# Tuning a minibinder against an AraC-type domain

The target was a bacterial AraC-type arabinose-binding/dimerisation domain-containing protein.

Target sequence: MKKALLVLTVALLALPARAADPPGFGMWSSAELKRRDAALSTRVGADHSARETLADYGDHRFRLLFRDADGVPEQHDNIVDVVIVQSGQGILLLGGRMIGMRAGGGRGEFLGTGIEGGERHPLGAGDVLHIPPGVPHSFLVPRGQHITYVLVKFPG

Starting binder sequence: MSRSRRRARGPGGITREEFAEEAAEVLERAGRPELAAAVRAADLEEQVILLDAFVRNAEDYNYDIPEEDVEEVEELLEEIAAQ

Predicted starting complex, target first:
């Protein structure tokens, strides 16, 4: 009686891994993403962001990013960025010319101090965007606000 | 010098000078002398931006960067952030 009840309790508490799902399948519910968003907001670094890898498939990767201040301008000459905004709001500054361009620590990777010209695109939860290779971009975050997004990076 | 060896720190933890010097040494060993020079010339905020970009690019682009060098930079970033 007590052993059978203990076994049932353990089975109810032990959520099985989804062993039946095909290899490579990944899913993050909206509730899971909200929980991870909240956790990221407590880990913001000196670059005014926090990130977490959701999945790494070798040639593409899913990442969750939180920003609470303007991001450093970036350009990826060999990478496509797909962004799916989860929460908050911001402005994508896109295109134009990278100012103060410097090497970003890898082949075809660049950082800048600003972007001259380009287009500004307001961003909010649910927005989806695609940034082609070679396009300067920066995520601008108004004071007192944040933006959290899923980032998918893959070769372009 | 072993890339995995950590020096004992003074009472206040890692100093800014220790952080910059050790990070630059790792970058030189990783074949990034221009980035090492940039780190030595930068203030802390720029140093963190450059080093985080180095780590991110190793994660994003299957580059031929020794994993232990990336890990050492990650540890330095954690150590300076703990101050």

Every structure and binding outcome described here was predicted by computation, and none was measured.

## The target's glycine-rich loop

The first candidate carried Asn57Leu, in the binder's third helix. Asn57 had hydrogen-bonded to the backbone of target Gly104 and rested against Gly105, Gly106 and Glu109. Predicted affinity decreased, and the starting design remained the running best. The leucine variant could not be placed reliably on the target, but a plausible reason is that a hydrocarbon side chain has nothing to offer the polar backbone of a glycine-rich loop.

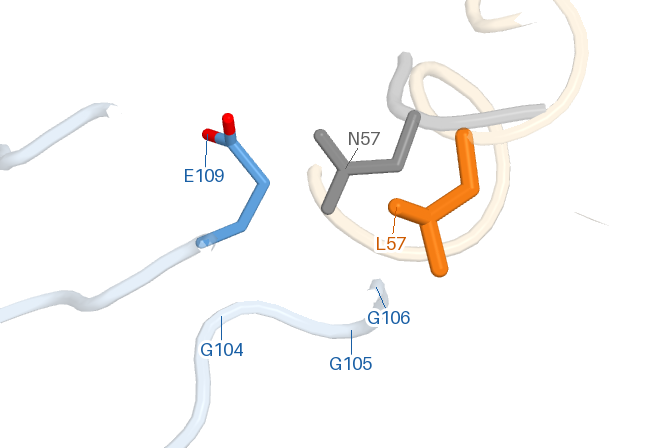
Asn57Leu laid onto the earlier design's pose, with the old side chain gray, the new one orange, and target Gly104, Gly105, Gly106 and Glu109 blue. In every panel, a dashed line is a polar contact in that particular model; the description keeps to bonds found in a majority of the models.

Tyr63Met changed a binder loop residue that lay against target Gly106 and Arg107 and hydrogen-bonded to the Arg107 backbone. It came out far ahead in the prediction and became the running best. Methionine only grazed target Gly105, but hydrogen bonds involving backbone appeared between binder Asp60 and target Arg61, and between binder Asn62 and target Gly58. Removing the bulky ring may have let the neighboring residues settle more comfortably.

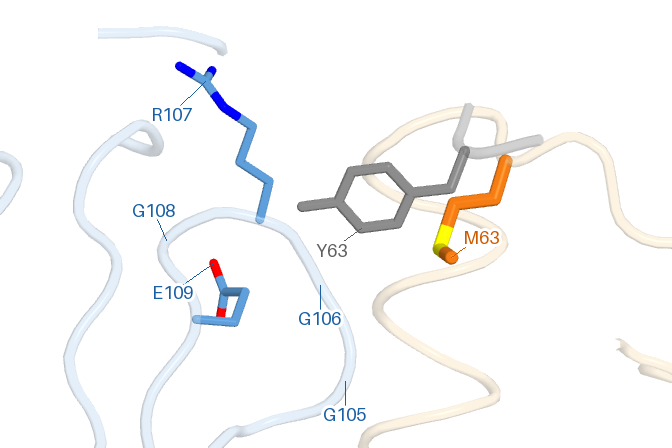
Tyr63Met beside the target stretch from Gly105 to Glu109.

## The middle of helix 3

Asp52Asn removed a binder charge that formed a salt bridge with target Arg51 while sitting close to the negative target Asp47. The calculation strongly disfavored it, and no dependable bound arrangement emerged. With binder Arg56 also near target Arg51, the aspartate may have been needed in this setting to offset a cluster of positive charge.

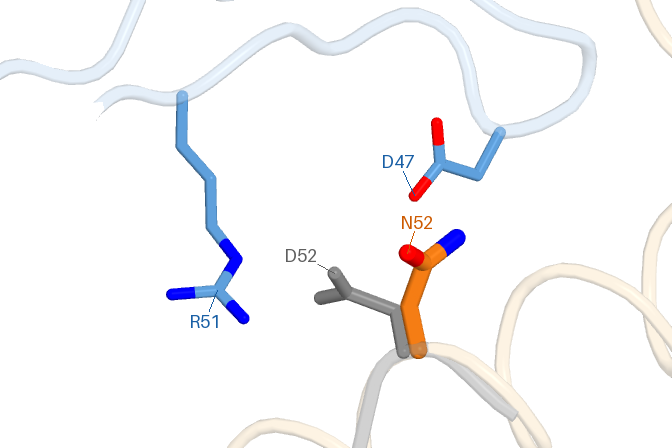
Asp52Asn with target Asp47 and Arg51.

Asp52Asn/Asn57Ser paired the same mutation with a shorter side chain at binder position 57, altering both the partner of target Arg51 and the residue bonded to target Gly104. This candidate fell far behind the running best in the prediction. Its placement was too uncertain to read contacts from, and the pair alone could not show how much each mutation contributed.

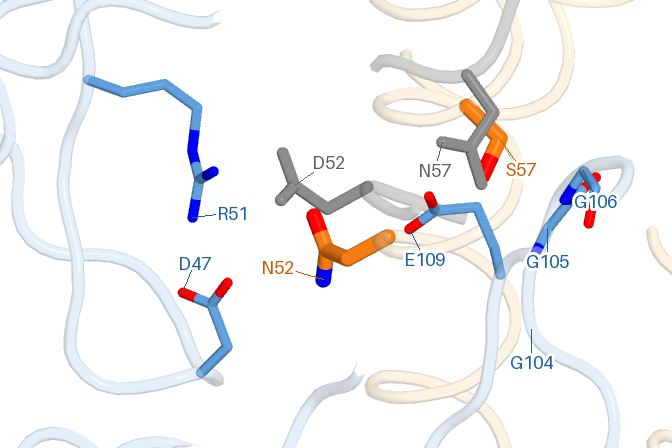
Asp52Asn/Asn57Ser with target Asp47, Arg51, Gly104 to Gly106 and Glu109.

Asn57Ser was then tried alone, replacing the amide that reached the backbone of target Gly104 and nestled against Gly105, Gly106 and Glu109. It was expected to reduce affinity sharply, again without a trustworthy model of the complex. Serine is polar but shorter than asparagine, so the result suggests that reach and shape matter here along with polarity.

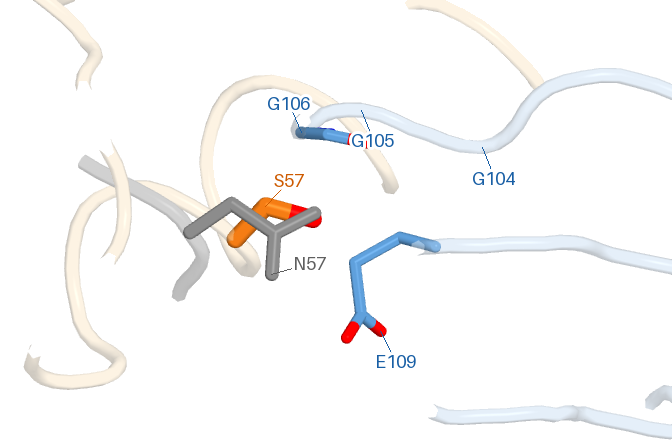
Asn57Ser facing target Gly104, Gly105, Gly106 and Glu109.

Leu50Met altered a binder residue that made only glancing contact with target Arg102 and Leu111. Predicted affinity decreased steeply, and the binder's position became uncertain. Such slight contacts do not explain the loss, although leucine might help support the binder's own fold.

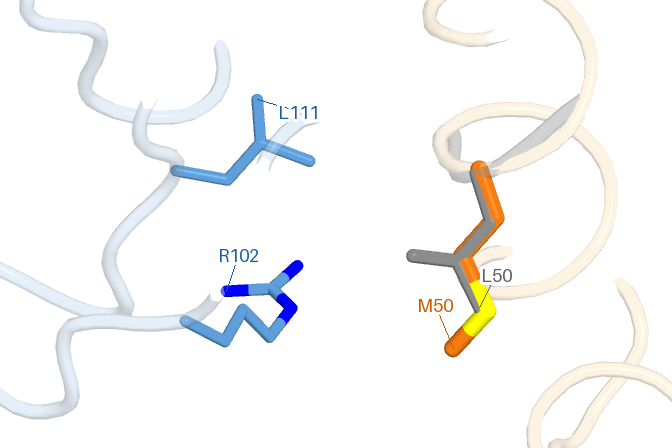
Leu50Met overlaid on the earlier design's pose, near target Arg102 and Leu111.

Arg56Glu reversed a charge on the same helix. Binder Arg56 had formed a salt bridge with target Glu74, but it also leaned on target Arg51 and Arg63, with its charge close to that of Arg51. The mutation was expected to enhance affinity and joined Met63 in the running best. Glutamate kept contact with both arginines and traded the Glu74 bridge for one with Arg51. Turning repulsion into attraction probably outweighed both that loss and a new close approach between binder Glu59 and the like-charged target Asp56.

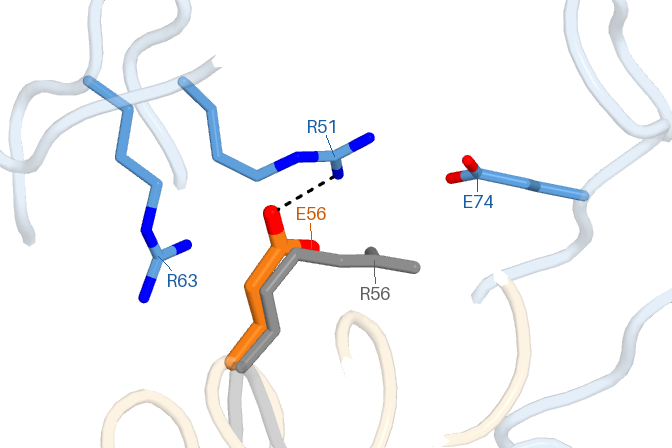
Arg56Glu among target Arg51, Arg63 and Glu74.

## Around target Asp47 and Gly105

Arg32Tyr/Glu45Asp changed two binder sites. Arg32, in a loop, had hydrogen-bonded to the backbone of target Gly105, while Glu45, in helix 3, lay against target Ala46 and Asp47. The pair was heavily disfavored by the calculation and yielded no reliable pose. Either the loss of arginine's flexible hydrogen-bond donor or the shortening of the acid could have been responsible.

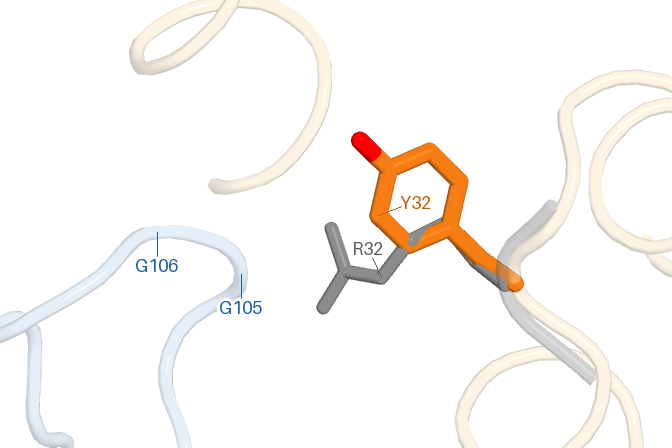
Arg32Tyr laid onto the earlier design's pose, beside target Gly105 and Gly106.

Ile49Asn put a small polar group where the binder's isoleucine had fitted against target Asp47, Val72 and Leu111. It came out far behind in the prediction. Asparagine retained only the Val72 contact, and farther away binder Asp60 stopped packing against target Lys153 and binder Asn62 lost its bond to target Gly58. The valine and leucine form a hydrophobic patch that an amide probably covers poorly.

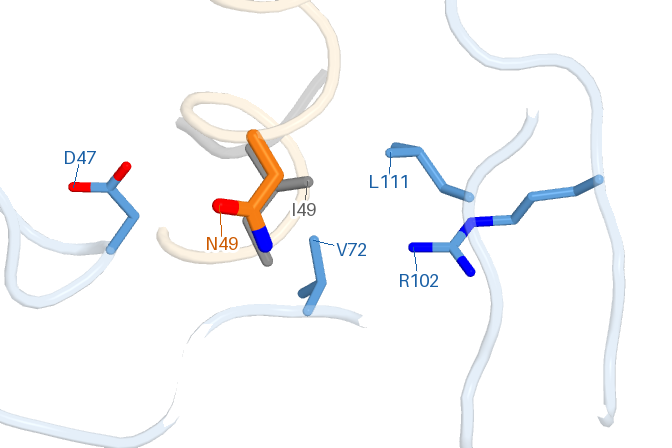
Ile49Asn with target Asp47, Val72, Arg102 and Leu111.

## Around target Glu109

Asn57Glu introduced a charge where the running best's asparagine touched target Gly105, Gly106 and Glu109. Predicted affinity decreased. The glutamate was modelled with hydrogen bonds to the backbone of both glycines, but it also brought negative charge next to Glu109, which likely cost more than those bonds returned. Together with leucine and serine, it pointed to a preference for a neutral amide here.

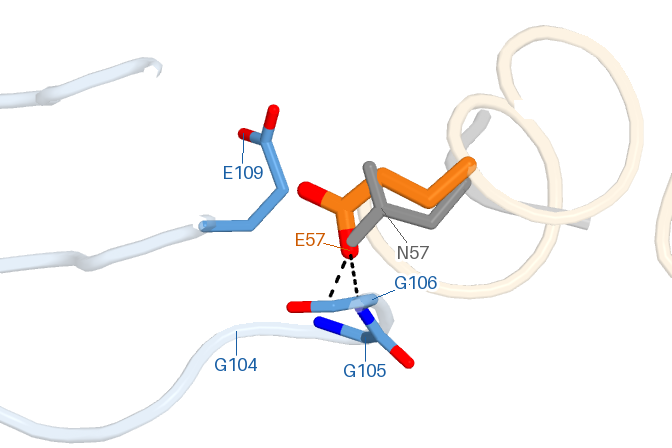
Asn57Glu next to target Gly104, Gly105, Gly106 and Glu109.

Tyr61His shrank a binder ring that rested on target Ile79 and Glu109 and hydrogen-bonded to the latter. The calculation disfavored the mutation. Histidine lost those contacts and merely brushed target Arg61. Binder Asp60 gained packing against that arginine, while binder Asn62 lost its bond to target Gly58. The smaller, more polar ring was probably a poor partner for the hydrophobic Ile79.

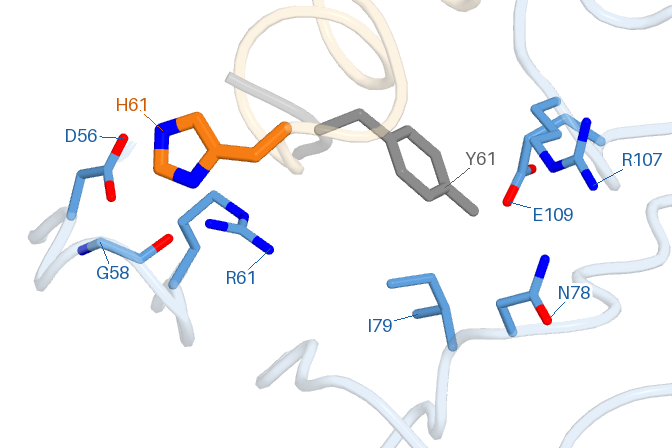
Tyr61His amid target residues including Arg61, Ile79 and Glu109.

## The early turns of helix 3

Glu46Gln neutralized the binder's salt-bridge partner for target Arg102 while preserving its size. This was expected to reduce affinity greatly. Glutamine still hydrogen-bonded to Arg102, but other contacts shifted: binder Glu56 gave up packing against target Arg51 and bridged to Lys153, binder Asp60 lost its bridge to target Arg63, and binder Asn62 let go of target Gly58. The charge pair may therefore help to position the whole helix.

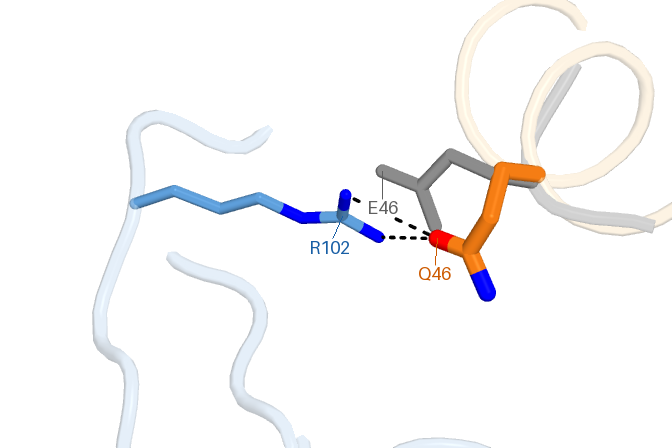
Glu46Gln opposite target Arg102.

Ile49His placed a ring at the binder site that touched target Asp47, Val72 and Leu111. The candidate trailed the running best by a wide margin in the prediction. Histidine reached Asp47 and Val72 but, like asparagine, missed Leu111. Both results suggest that this patch calls for a nonpolar side chain shaped to span it.

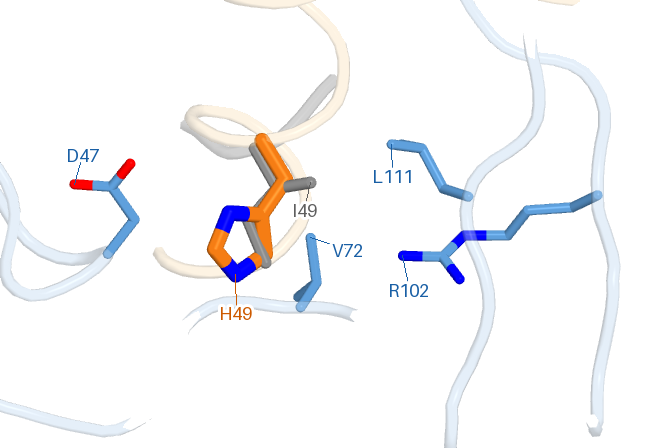
Ile49His near target Asp47, Val72, Arg102 and Leu111.

## The target's strand arginines and neighboring loops

Glu59His replaced a binder acid that formed a salt bridge with target Arg63 and a backbone hydrogen bond with target Arg61, though it sat near the negative target Asp56. Predicted affinity went down. Histidine simply lay against Arg61. Binder Glu56 and Asp60 gained bridges to target Arg63 and Lys153, respectively, but Glu56 lost its packing against target Arg51 and Asp60 its backbone bond to Arg61. On balance, this largely positive surface seemed to suit an acid better.

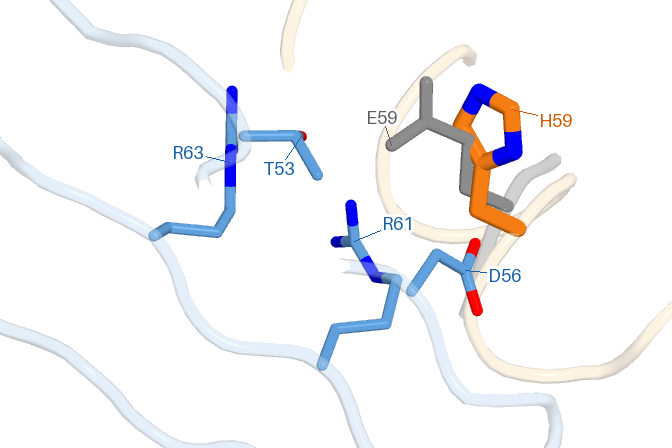
Glu59His with target Thr53, Asp56, Arg61 and Arg63.

Arg32Tyr/Met63Tyr put tyrosines at two binder loop positions near target Gly105, where Arg32 had bonded to the backbone and Met63 had made light contact. The calculation strongly disfavored the combination. Tyr32 scarcely reached Gly105, Tyr63 hydrogen-bonded to its backbone, and packing was gained between binder Asp60 and target Arg61 but lost between binder Glu56 and target Arg51. The result agreed with the earlier preference for Met63, but Arg32Tyr was never tested alone, so its share remained unknown.

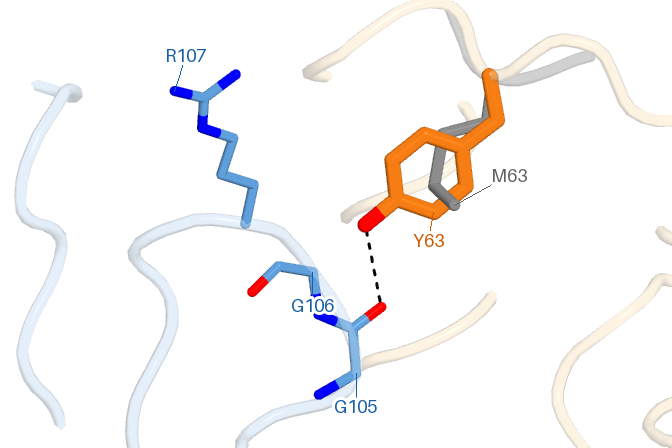
Met63Tyr beside target Gly105, Gly106 and Arg107.

Asp52Asn/Glu56Gln turned two binder acids into amides. Both had formed salt bridges with target Arg51, and Asp52 had also sat close to target Asp47. The pair came out ahead in the prediction and became the running best. Asn52 now hydrogen-bonded to Asp47 while staying against Arg51, and Gln56 hydrogen-bonded to Arg51 while still touching target Arg63. Binder Asp60 also gained a salt bridge to target Lys153.

Asp52Asn had been strongly disfavored when binder position 56 held arginine. One reading is that, with that positive charge gone, the aspartate was no longer needed as a counterweight and its repulsion from Asp47 could be relieved. Neither mutation was isolated in this background, so the credit belongs to the pair.

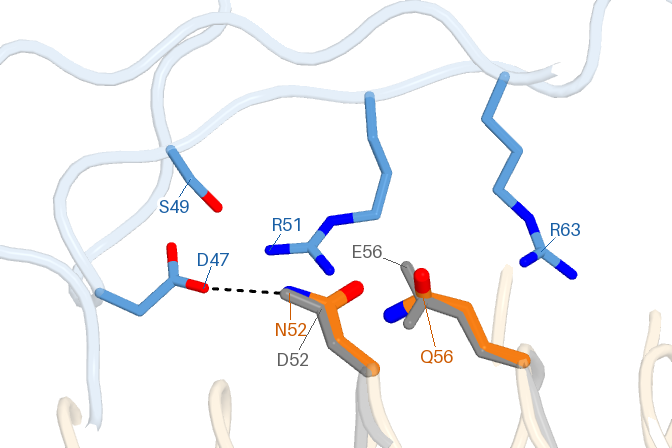
Asp52Asn/Glu56Gln with target Asp47, Ser49, Arg51 and Arg63.

Tyr61Leu removed the binder ring that touched target Ile79 and hydrogen-bonded to target Glu109. Predicted affinity was essentially unchanged, and the running best kept its tyrosine. Leucine contacted target Ile79 and Gly106, and binder Asn57 gained hydrogen bonds to target Gly105, Gly106 and Glu109, while binder Arg32, Glu45 and Ile49 each lost some packing. Set beside the histidine result, this suggests that covering Ile79 mattered more than having a ring.

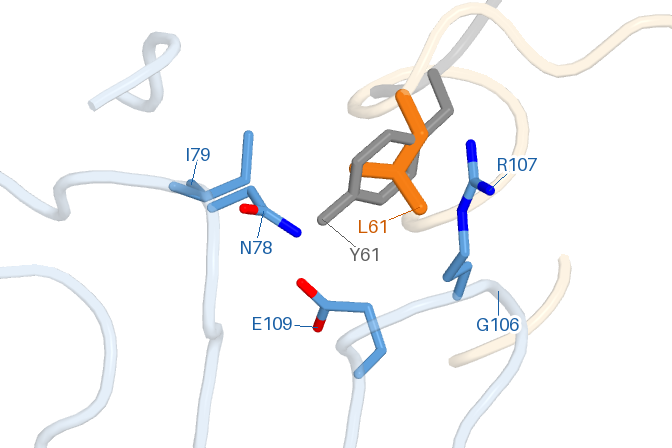
Tyr61Leu among target Asn78, Ile79, Gly106, Arg107 and Glu109.

## The interface as a whole

The best design overall carried Asp52Asn/Arg56Gln/Tyr63Met relative to the start. It came out far ahead of the starting binder in the prediction, with a confidently modelled interface.

Final binder sequence: MSRSRRRARGPGGITREEFAEEAAEVLERAGRPELAAAVRAADLEEQVILLNAFVQNAEDYNMDIPEEDVEEVEELLEEIAAQ

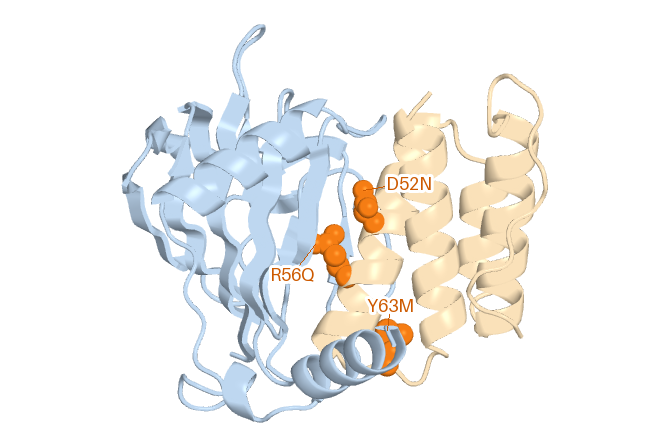
The final complex, with the target pale blue, the binder pale orange and the side chains that differ from the start as orange spheres.

The predictions favor a binder whose third helix carries most of the interface. They favor acids at binder positions 46 and 59, facing target Arg102 and Arg63. Binder Asp60, though never varied, added modelled salt bridges to target Arg61, Arg63 and Lys153. Hydrophobic contact is preferred at two binder sites: isoleucine at 49, against target Val72 and Leu111, and tyrosine or leucine at 61, against target Ile79.

Where the target presents mixed charges or exposed backbone, the calculation prefers neutral amides: binder Asn52 and Gln56 together beside target Asp47 and Arg51, and binder Asn57 against the glycine-rich loop. It also favors methionine over tyrosine at binder position 63, and leucine over methionine at 50.

The binder changes that the predictions argue against are polar residues at 49, histidine at 61, loss of the acid at 46 or 59, and replacement of Asn57. They also disfavor a positive charge at 56, especially without an acid at 52 to balance it.